The target is a lactoylglutathione lyase-like lyase from Pseudomonas.

Target sequence: MIGYVMIGSNDIKKSRRFYDPLMKFLGAAPKATASDERVAYVPAGGSPVLALTRPYNGEPASAGNGTMIALPVASRSLVEEAYALVLSLGAVDDGAPGVRSDGVNSFYSCYFRDTVGNKLCICHFG

Starting nanobody binder, numbered sequentially along its chain: QVQLQESGGGLVQAGGSLRLSCAASGSTEGINVMGWYRQAPGKQREFVAISNGGKGHYAGSVKGRFTISRDNAKNTVYLQMNSLEPEDTAVYYCNVVKNVKLYWGQGTQVTVSA

Predicted starting complex, target first:
Amino acid sequence: MIGYVMIGSNDIKKSRRFYDPLMKFLGAAPKATASDERVAYVPAGGSPVLALTRPYNGEPASAGNGTMIALPVASRSLVEEAYALVLSLGAVDDGAPGVRSDGVNSFYSCYFRDTVGNKLCICHFG
Amino acid sequence: QVQLQESGGGLVQAGGSLRLSCAASGSTEGINVMGWYRQAPGKQREFVAISNGGKGHYAGSVKGRFTISRDNAKNTVYLQMNSLEPEDTAVYYCNVVKNVKLYWGQGTQVTVSA
């Protein structure tokens, strides 16, 4: 089971302009460290689900080719609203809302890249 | 506050065309995403099309038949609907995103007769 996902960032303030509104829409609040080198997004009464950090090794962050982070929502309507929101925040479209199948399961999803190329999906299983 | 006014709905025979318009007024600076959704009787509202950065993105069911476009000088988004089918019958709602909030119009009825 995944505890949380970490995304590297070269500019935490810039990354927060994208992720704070998105994660708030999804029900998670930002918790930043005192140094502003890291922020975690935490649902009410829960544990962190996503975090932003400057890379620990001091090298520049980059998007991981072949990595995609899927964030679930409770309805198809929420997939569609999240899609409009992320485009307004500067995401690059990588798949408009629609039904998808992996050959076994069917789900409703959209795909996009954040402002530095990380691939994400907002999805609903229903 | 943003106010949205849709127009251009009506009754049309299958195979016909309509052009919907939605004018945004009020505090319209910073609107970069405008779109169309629809709600058929007894169904949930669903995504139809979105305009962002001069590009259109479409639901699979309307791709190739509908075209979204925008006139920035008029703060107006359009939906050109061609090859209409009875299944396109719905109330069509305009939507914009501003300051991470979604704003909705009142809707305009489109009825496609067989």

Every structure and binding verdict below is a prediction from a modelled interface, not a measurement.

Problem 1. If we swap in I50M/N99Q, does the binder hold onto the target any differently?

Solution. Yes, its predicted hold is far weaker. In the starting design, Ile50 in CDR2 rests against Tyr83 and Ala84 on a target helix, while Asn99 in CDR3 makes no lasting contact. The variant has no reliable pose, so neither replacement can be singled out.

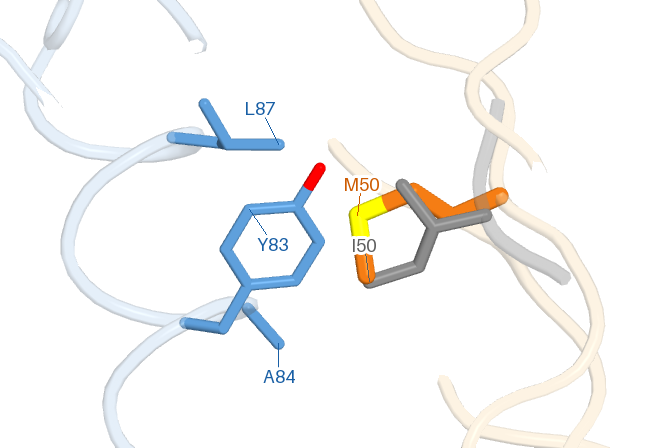
I50M beside target Tyr83, Ala84 and Leu87, with the old side chain gray, the new one orange and target residues blue. In every panel, a dashed line is a polar contact in that particular model; the text follows the consensus of the predictions, so the two can differ.

Problem 2. True or false: N32E/I50N/N52F/V97Y makes the nanobody a weaker binder.

Solution. True, it is predicted to be much weaker. Asn32 in CDR1 hydrogen-bonds to the backbone of target Ser88, and binder Ile50, Asn52 and Val97 cover target Tyr83, Ala84, Leu87 and Ser88. The variant finds no clear placement. Polar Asn50 may suit this largely hydrophobic patch poorly, and the new rings may crowd it.

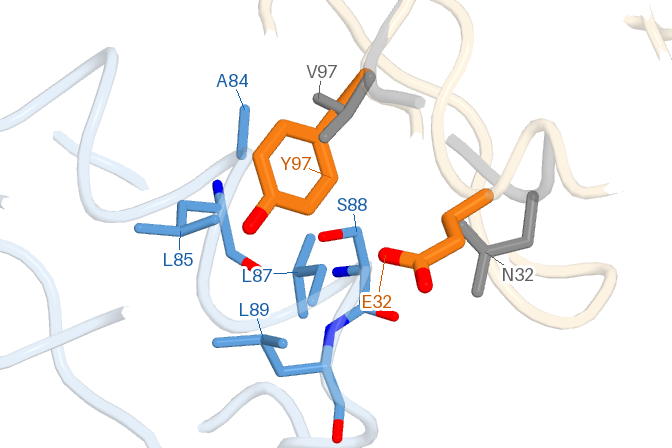
V97Y and N32E laid onto the earlier pose, near target Ala84, Leu87 and Ser88.

Problem 3. Would N32Q/L102E bind weaker than the running best, or stronger?

Solution. Far weaker, the model predicts, with no dependable pose. Leu102 in CDR3 lies against target Glu81, so a glutamate here could bring like charges together. The longer Gln32 might also miss the hydrogen bond to target Ser88.

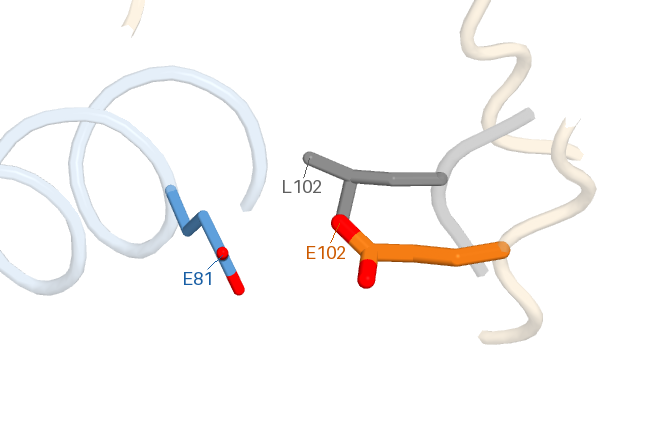
L102E beside target Glu81.

Problem 4. Does N52Q/V97M/V100L/L102R hurt binding?

Solution. Yes, predicted binding suffers badly. Binder Val97 sits on target Ala84 and Ser88, and Val100 in CDR3 on target Pro21 and Leu85. All four replacements lengthen contacting side chains, and the pose becomes uncertain, perhaps through crowding. Any attraction between Arg102 and target Glu81 fails to compensate.

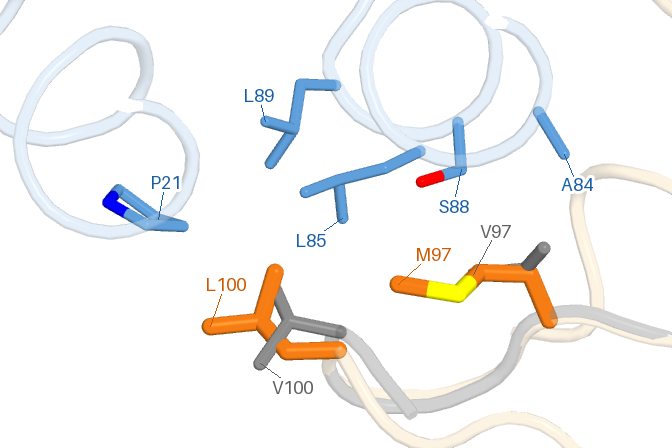
V100L and V97M laid onto the earlier pose, near target Pro21, Ala84, Leu85 and Ser88.

Problem 5. How does N52L/V97S alter the way the binder recognises the target?

Solution. Predicted recognition worsens sharply, and no convincing complex emerges. Leucine looks a reasonable partner for target Leu87, but it lacks the hydrogen-bonding groups of Asn52. Ser97 also gives up the hydrophobic surface that valine presents to target Ala84. Either could matter.

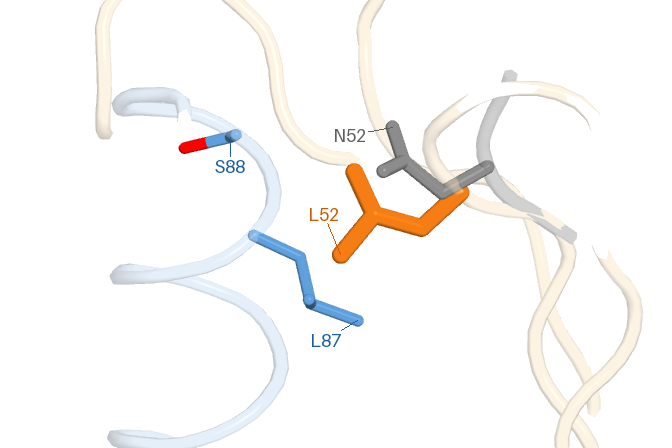
N52L laid onto the earlier pose, near target Leu87 and Ser88.

Problem 6. Is binding preserved in N32T/V33T/I50L/V97A?

Solution. No, it is predicted to fall steeply. Thr32 loses the hydrogen bond to target Ser88, and Thr33 in CDR1 gives up target Ala84 and Leu87. Leu50 no longer reaches target Tyr83, while Ala97 only grazes Ser88. Binder Asn52 and His57 gain contacts with target Leu87, apparently too little to offset the thinner packing.

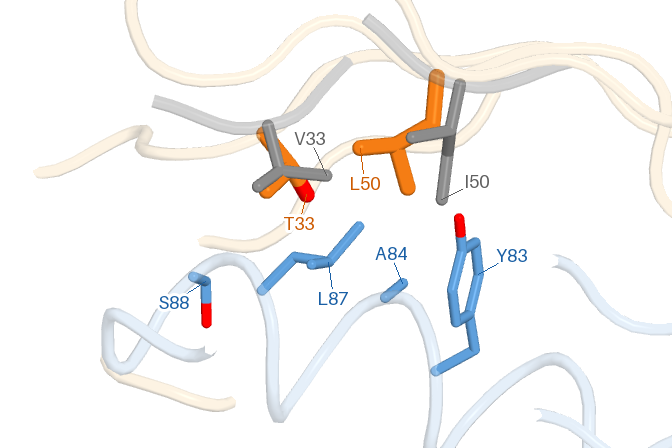
V33T and I50L near target Tyr83, Ala84, Leu87 and Ser88.

Problem 7. With N52Y/L102Q, does the binder hold on any differently?

Solution. Yes, it is expected to hold far less well. Tyrosine adds a large ring where Asn52 meets target Leu87, and glutamine puts a polar group where Leu102 meets target Glu81. With no trustworthy pose, their effects cannot be separated.

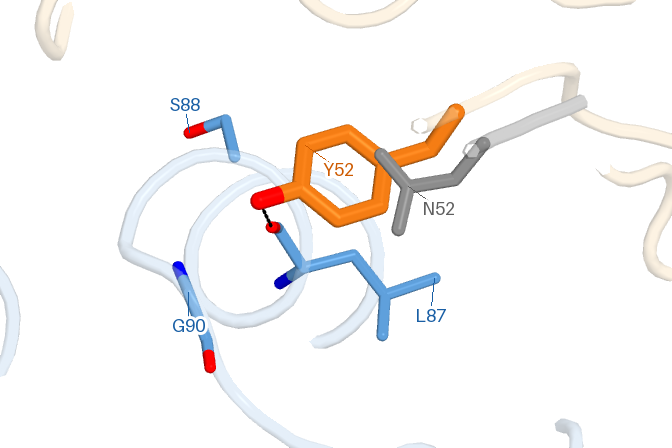
N52Y near target Leu87, Ser88 and Gly90.

Problem 8. True or false: V100A/L102F weakens binding.

Solution. False, predicted binding strengthens. Phe102 keeps the contact with target Glu81 and also reaches Phe25 on another target helix. Ala100 only brushes target Pro21 and Leu85, but binder Val97 now meets Leu85 too. The ring plausibly fills hydrophobic space that leucine cannot, with alanine perhaps making room. Both replacements enter the running best.

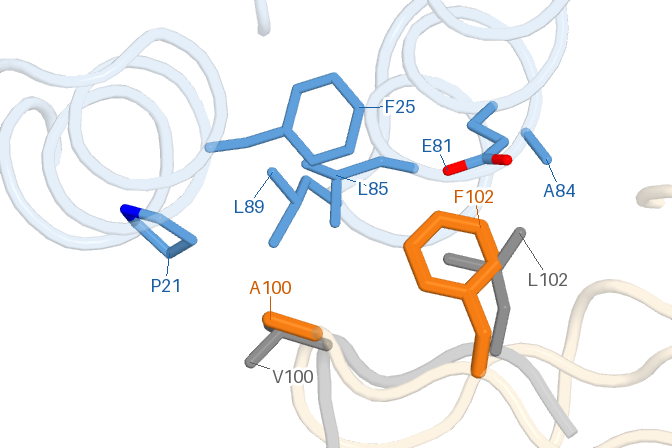
L102F and V100A near target Pro21, Phe25, Glu81 and Leu85.

Problem 9. Would T28I/I50M/N52H bind weaker than the running best, or stronger?

Solution. Weaker, by prediction. Position 28 in CDR1 stays clear of the target, and Met50 and His52 keep their predecessors' partners. Binder His57 gains a hydrogen bond to target Glu80 and contact with Ala96, but the backbone of binder Phe47 loses its bond to Glu80. Binder Asn32 leaves target Ser88 for the backbone of Leu87. These exchanges do not clearly explain the decline.

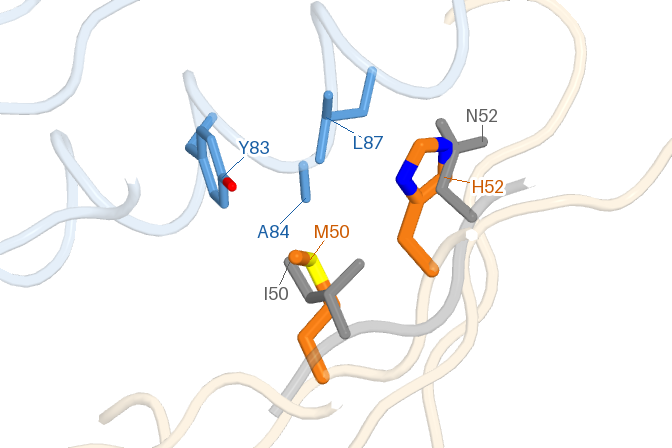
I50M and N52H near target Tyr83, Ala84 and Leu87.

Problem 10. Does I31S/I50M/N52H/N99Q hurt binding?

Solution. No, it is predicted to help. The pose shifts, Met50 adds target Glu80 to its packing on Tyr83 and Ala84, and His52 stays on Leu87. Binder His57 again takes over the Glu80 hydrogen bond from Phe47, and Asn32 lets go of the target. Ser31 in CDR1 now skims target Leu87 and Ser88, and Gln99 skims Ser88 and Leu89.

Met50 and His52 also appear in round 9, so their value seems to depend on the accompanying replacements. All four are carried forward.

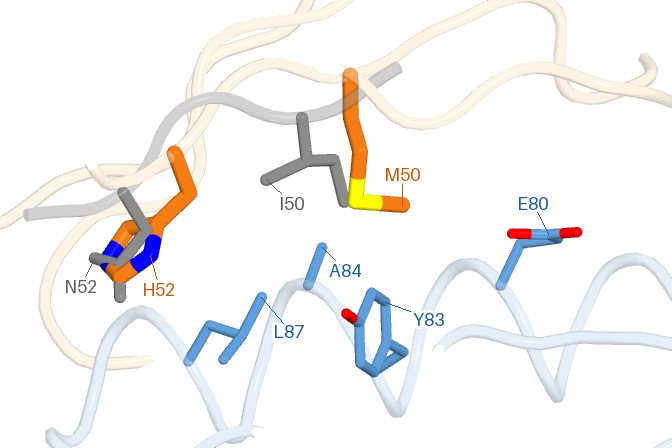
I50M and N52H near target Glu80, Tyr83, Ala84 and Leu87.

Problem 11. How does S31P/M50I/F102I alter recognition?

Solution. Computed recognition becomes much worse. Ile102 keeps target Glu81 but loses Phe25 and Leu85, both of which the ring now covers in the running best. Ile50 loses target Glu80, and Pro31 only grazes Ser88. The pose moves, and binder His57 surrenders its Glu80 bond to Phe47. Shorter reach at 50 and 102 is a likely contributor.

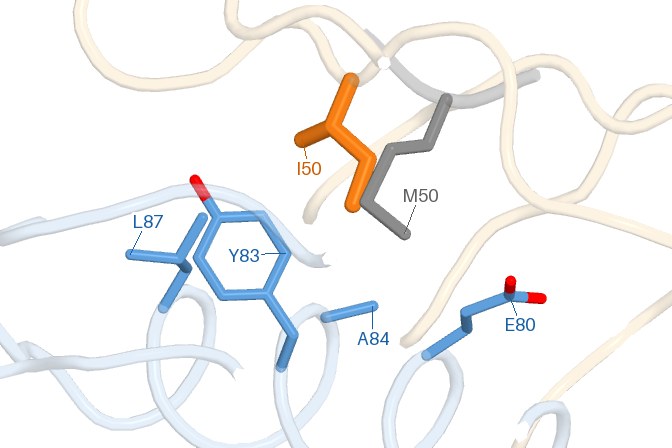
M50I near target Glu80, Tyr83, Ala84 and Leu87.

Problem 12. Is binding preserved in V33F/A100P/F102L?

Solution. No, the model shows a large loss and no settled pose. Phenylalanine may be too bulky where Val33 fits against target Ala84, Leu87 and Ser88. In the running best, Ala100 nestles among target Pro21, Leu85 and Leu89, with a backbone hydrogen bond to Ser88 that proline could disrupt. Leu102 also removes the ring beside target Phe25.

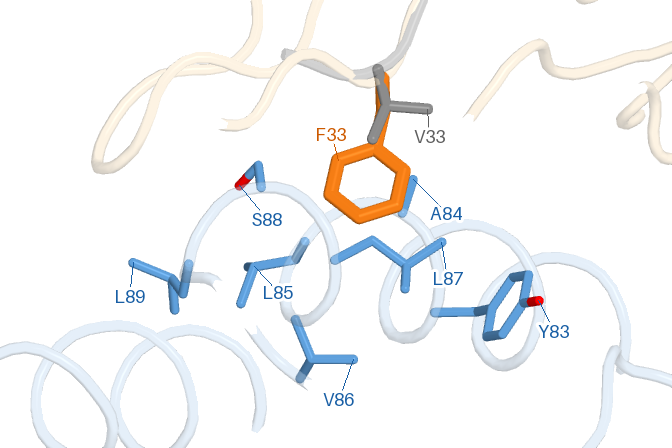
V33F laid onto the earlier pose, near target Ala84, Leu87 and Ser88.

Problem 13. If we swap in M50I/Q99N, does the hold change?

Solution. Yes, the predicted grip loosens greatly. Ile50 falls short of target Glu80, and Asn99 loses the light touch on target Ser88 and Leu89. As the pose shifts, binder His57 leaves target Glu80 and Ala96 for Tyr83. The same two residues, Met50 and Gln99, fare badly in round 1, which suggests that they need the other adopted replacements.

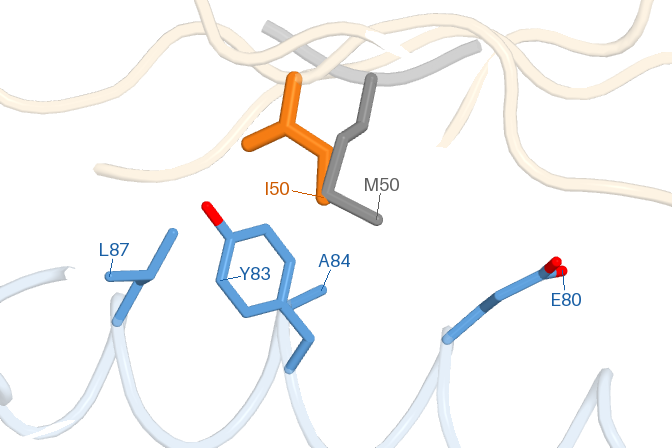
M50I beside target Glu80, Tyr83, Ala84 and Leu87.

Problem 14. True or false: S31T/A100P/F102R makes the nanobody a weaker binder.

Solution. True, it is modelled as far weaker, with no credible placement. Arginine could pair with target Glu81, but would bring charge to target Phe25 and Leu85. Proline again threatens the backbone bond to target Ser88. The part played by Thr31 is unknown.

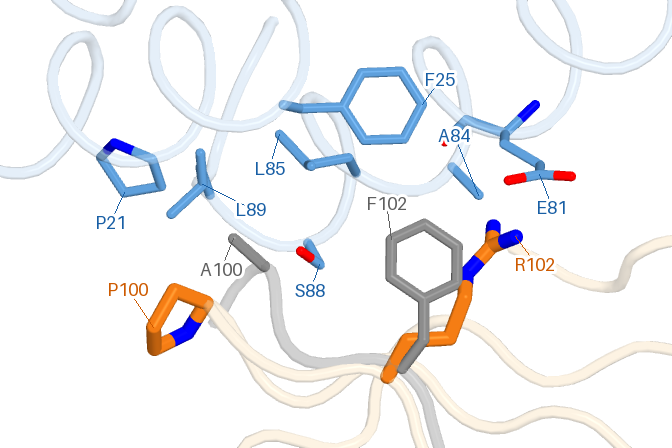
F102R and A100P laid onto the earlier pose, near target Phe25, Glu81, Leu85 and Ser88.

Problem 15. Would V33T/A100L/F102W bind weaker than the running best, or stronger?

Solution. Much weaker, most likely, as the model cannot place it with confidence. Leu100 and Trp102 both add bulk around target Leu85 and may overfill that space. Thr33 puts a hydroxyl where valine meets hydrophobic target Ala84 and Leu87.

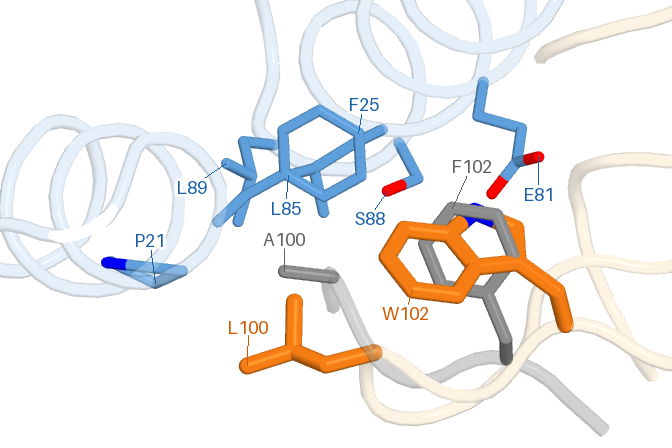
A100L and F102W near target Pro21, Phe25, Leu85 and Leu89.

Problem 16. Does S31G/K98S/F102Y hurt binding?

Solution. Yes, predicted binding drops. Tyr102 hydrogen-bonds to the backbone of target Glu81 and keeps Leu85, but loses Phe25. Gly31 and Ser98, the latter in CDR3, only brush target Ser88, much as their predecessors do. The new bond may not repay the lost aromatic packing, though the tyrosine is not tested alone.

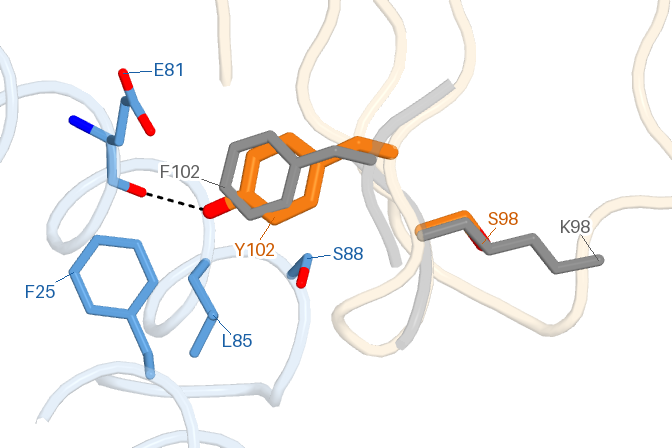
F102Y and K98S near target Phe25, Glu81, Leu85 and Ser88.

Problem 17. How does M50I/H52N/Q99N/A100V alter recognition?

Solution. Predicted recognition worsens. Val100 keeps target Pro21 and Leu85 but loses Leu89 and the backbone bond to Ser88. Asn52 still meets target Leu87, while Asn99 makes no stable contact. The pose shifts, and Ile50 and His57 both lose target Glu80. The decline is milder than in round 13, hinting that Ile50 is better tolerated alongside the original Asn52 and Val100.

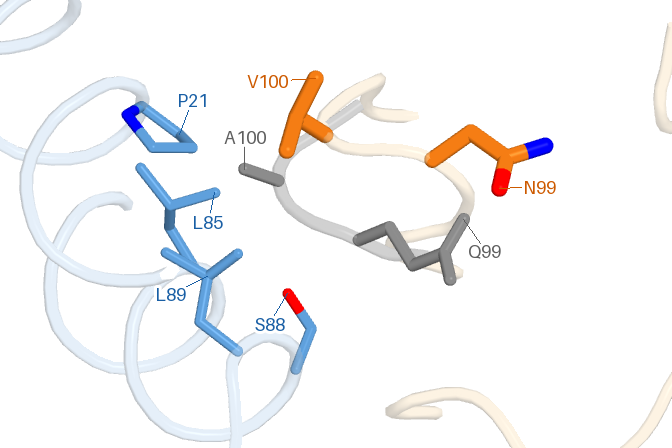
A100V and Q99N near target Pro21, Leu85, Ser88 and Leu89.

Problem 18. Is binding preserved in M50I/F102L?

Solution. No, it is predicted to be greatly reduced. Leu102 retains only target Glu81, and Ile50 only Tyr83 and Ala84. The pose moves again, and binder His57 leaves target Glu80 and Ala96 as Phe47 gains contacts there. That His57 bond to Glu80 vanishes in every M50I variant, suggesting that methionine supports the arrangement.

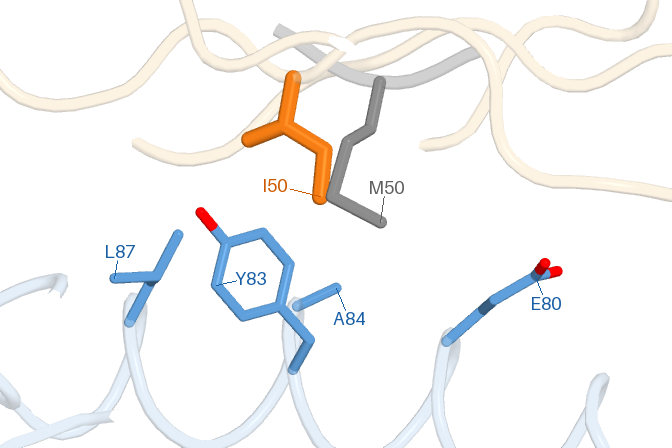
M50I among target Glu80, Tyr83, Ala84 and Leu87.

Problem 19. With T28I/N32D/G56T, does the binder hold on any differently?

Solution. Yes, it is predicted to hold on better. Neither positions 28 and 32 in CDR1 nor position 56 in CDR2 touch the target consistently, before or after, so their contacts do not explain the gain. An effect on loop shape is possible. All three replacements are kept.

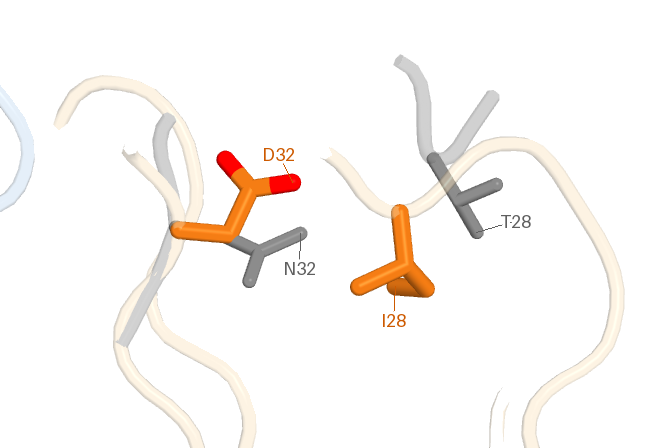
T28I and N32D, with no target residue close enough to be drawn.

The best design overall carries T28I/I31S/N32D/I50M/N52H/G56T/N99Q/V100A/L102F. It has a confidently modelled interface and is predicted to bind far better than the start.

Final sequence: QVQLQESGGGLVQAGGSLRLSCAASGSIEGSDVMGWYRQAPGKQREFVAMSHGGKTHYAGSVKGRFTISRDNAKNTVYLQMNSLEPEDTAVYYCNVVKQAKFYWGQGTQVTVSA

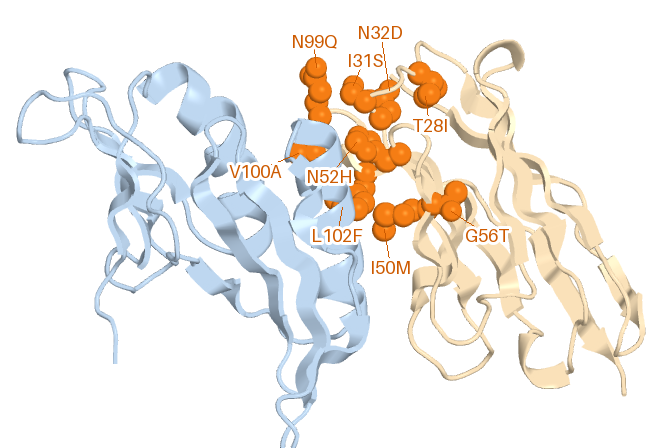
The final complex, with the target pale blue, the binder pale orange and the side chains that differ from the start shown as orange spheres.

The predictions favor a binder that closely covers the target helix running from Glu80 to Leu89. At its middle they favor compact hydrophobic side chains, with binder Val33 and Val97 on target Ala84 and Ser88. In CDR3 they favor small Ala100 among target Pro21, Leu85 and Leu89, its backbone bonded to Ser88, together with the nonpolar ring of Phe102 across Phe25, Glu81 and Leu85.

In CDR2 they favor flexible Met50 on target Tyr83 and Ala84, in company with Ser31, Gln99 and His52, which in the final design packs on target Leu87 and bonds to its backbone. Binder His57 supplies a hydrogen bond to target Glu80 and reaches the loop residues Ala96 and Pro97. Framework Tyr37 and Phe47 rest on target Glu81 and Glu80, respectively.

The predictions disfavor variants with bulky or polar side chains at 33 and 97, proline or leucine at 100, or anything tried in place of Phe102. They also disfavor returning to Ile50 once its neighbours have changed. Because every round combines replacements, these preferences describe combinations more securely than single residues.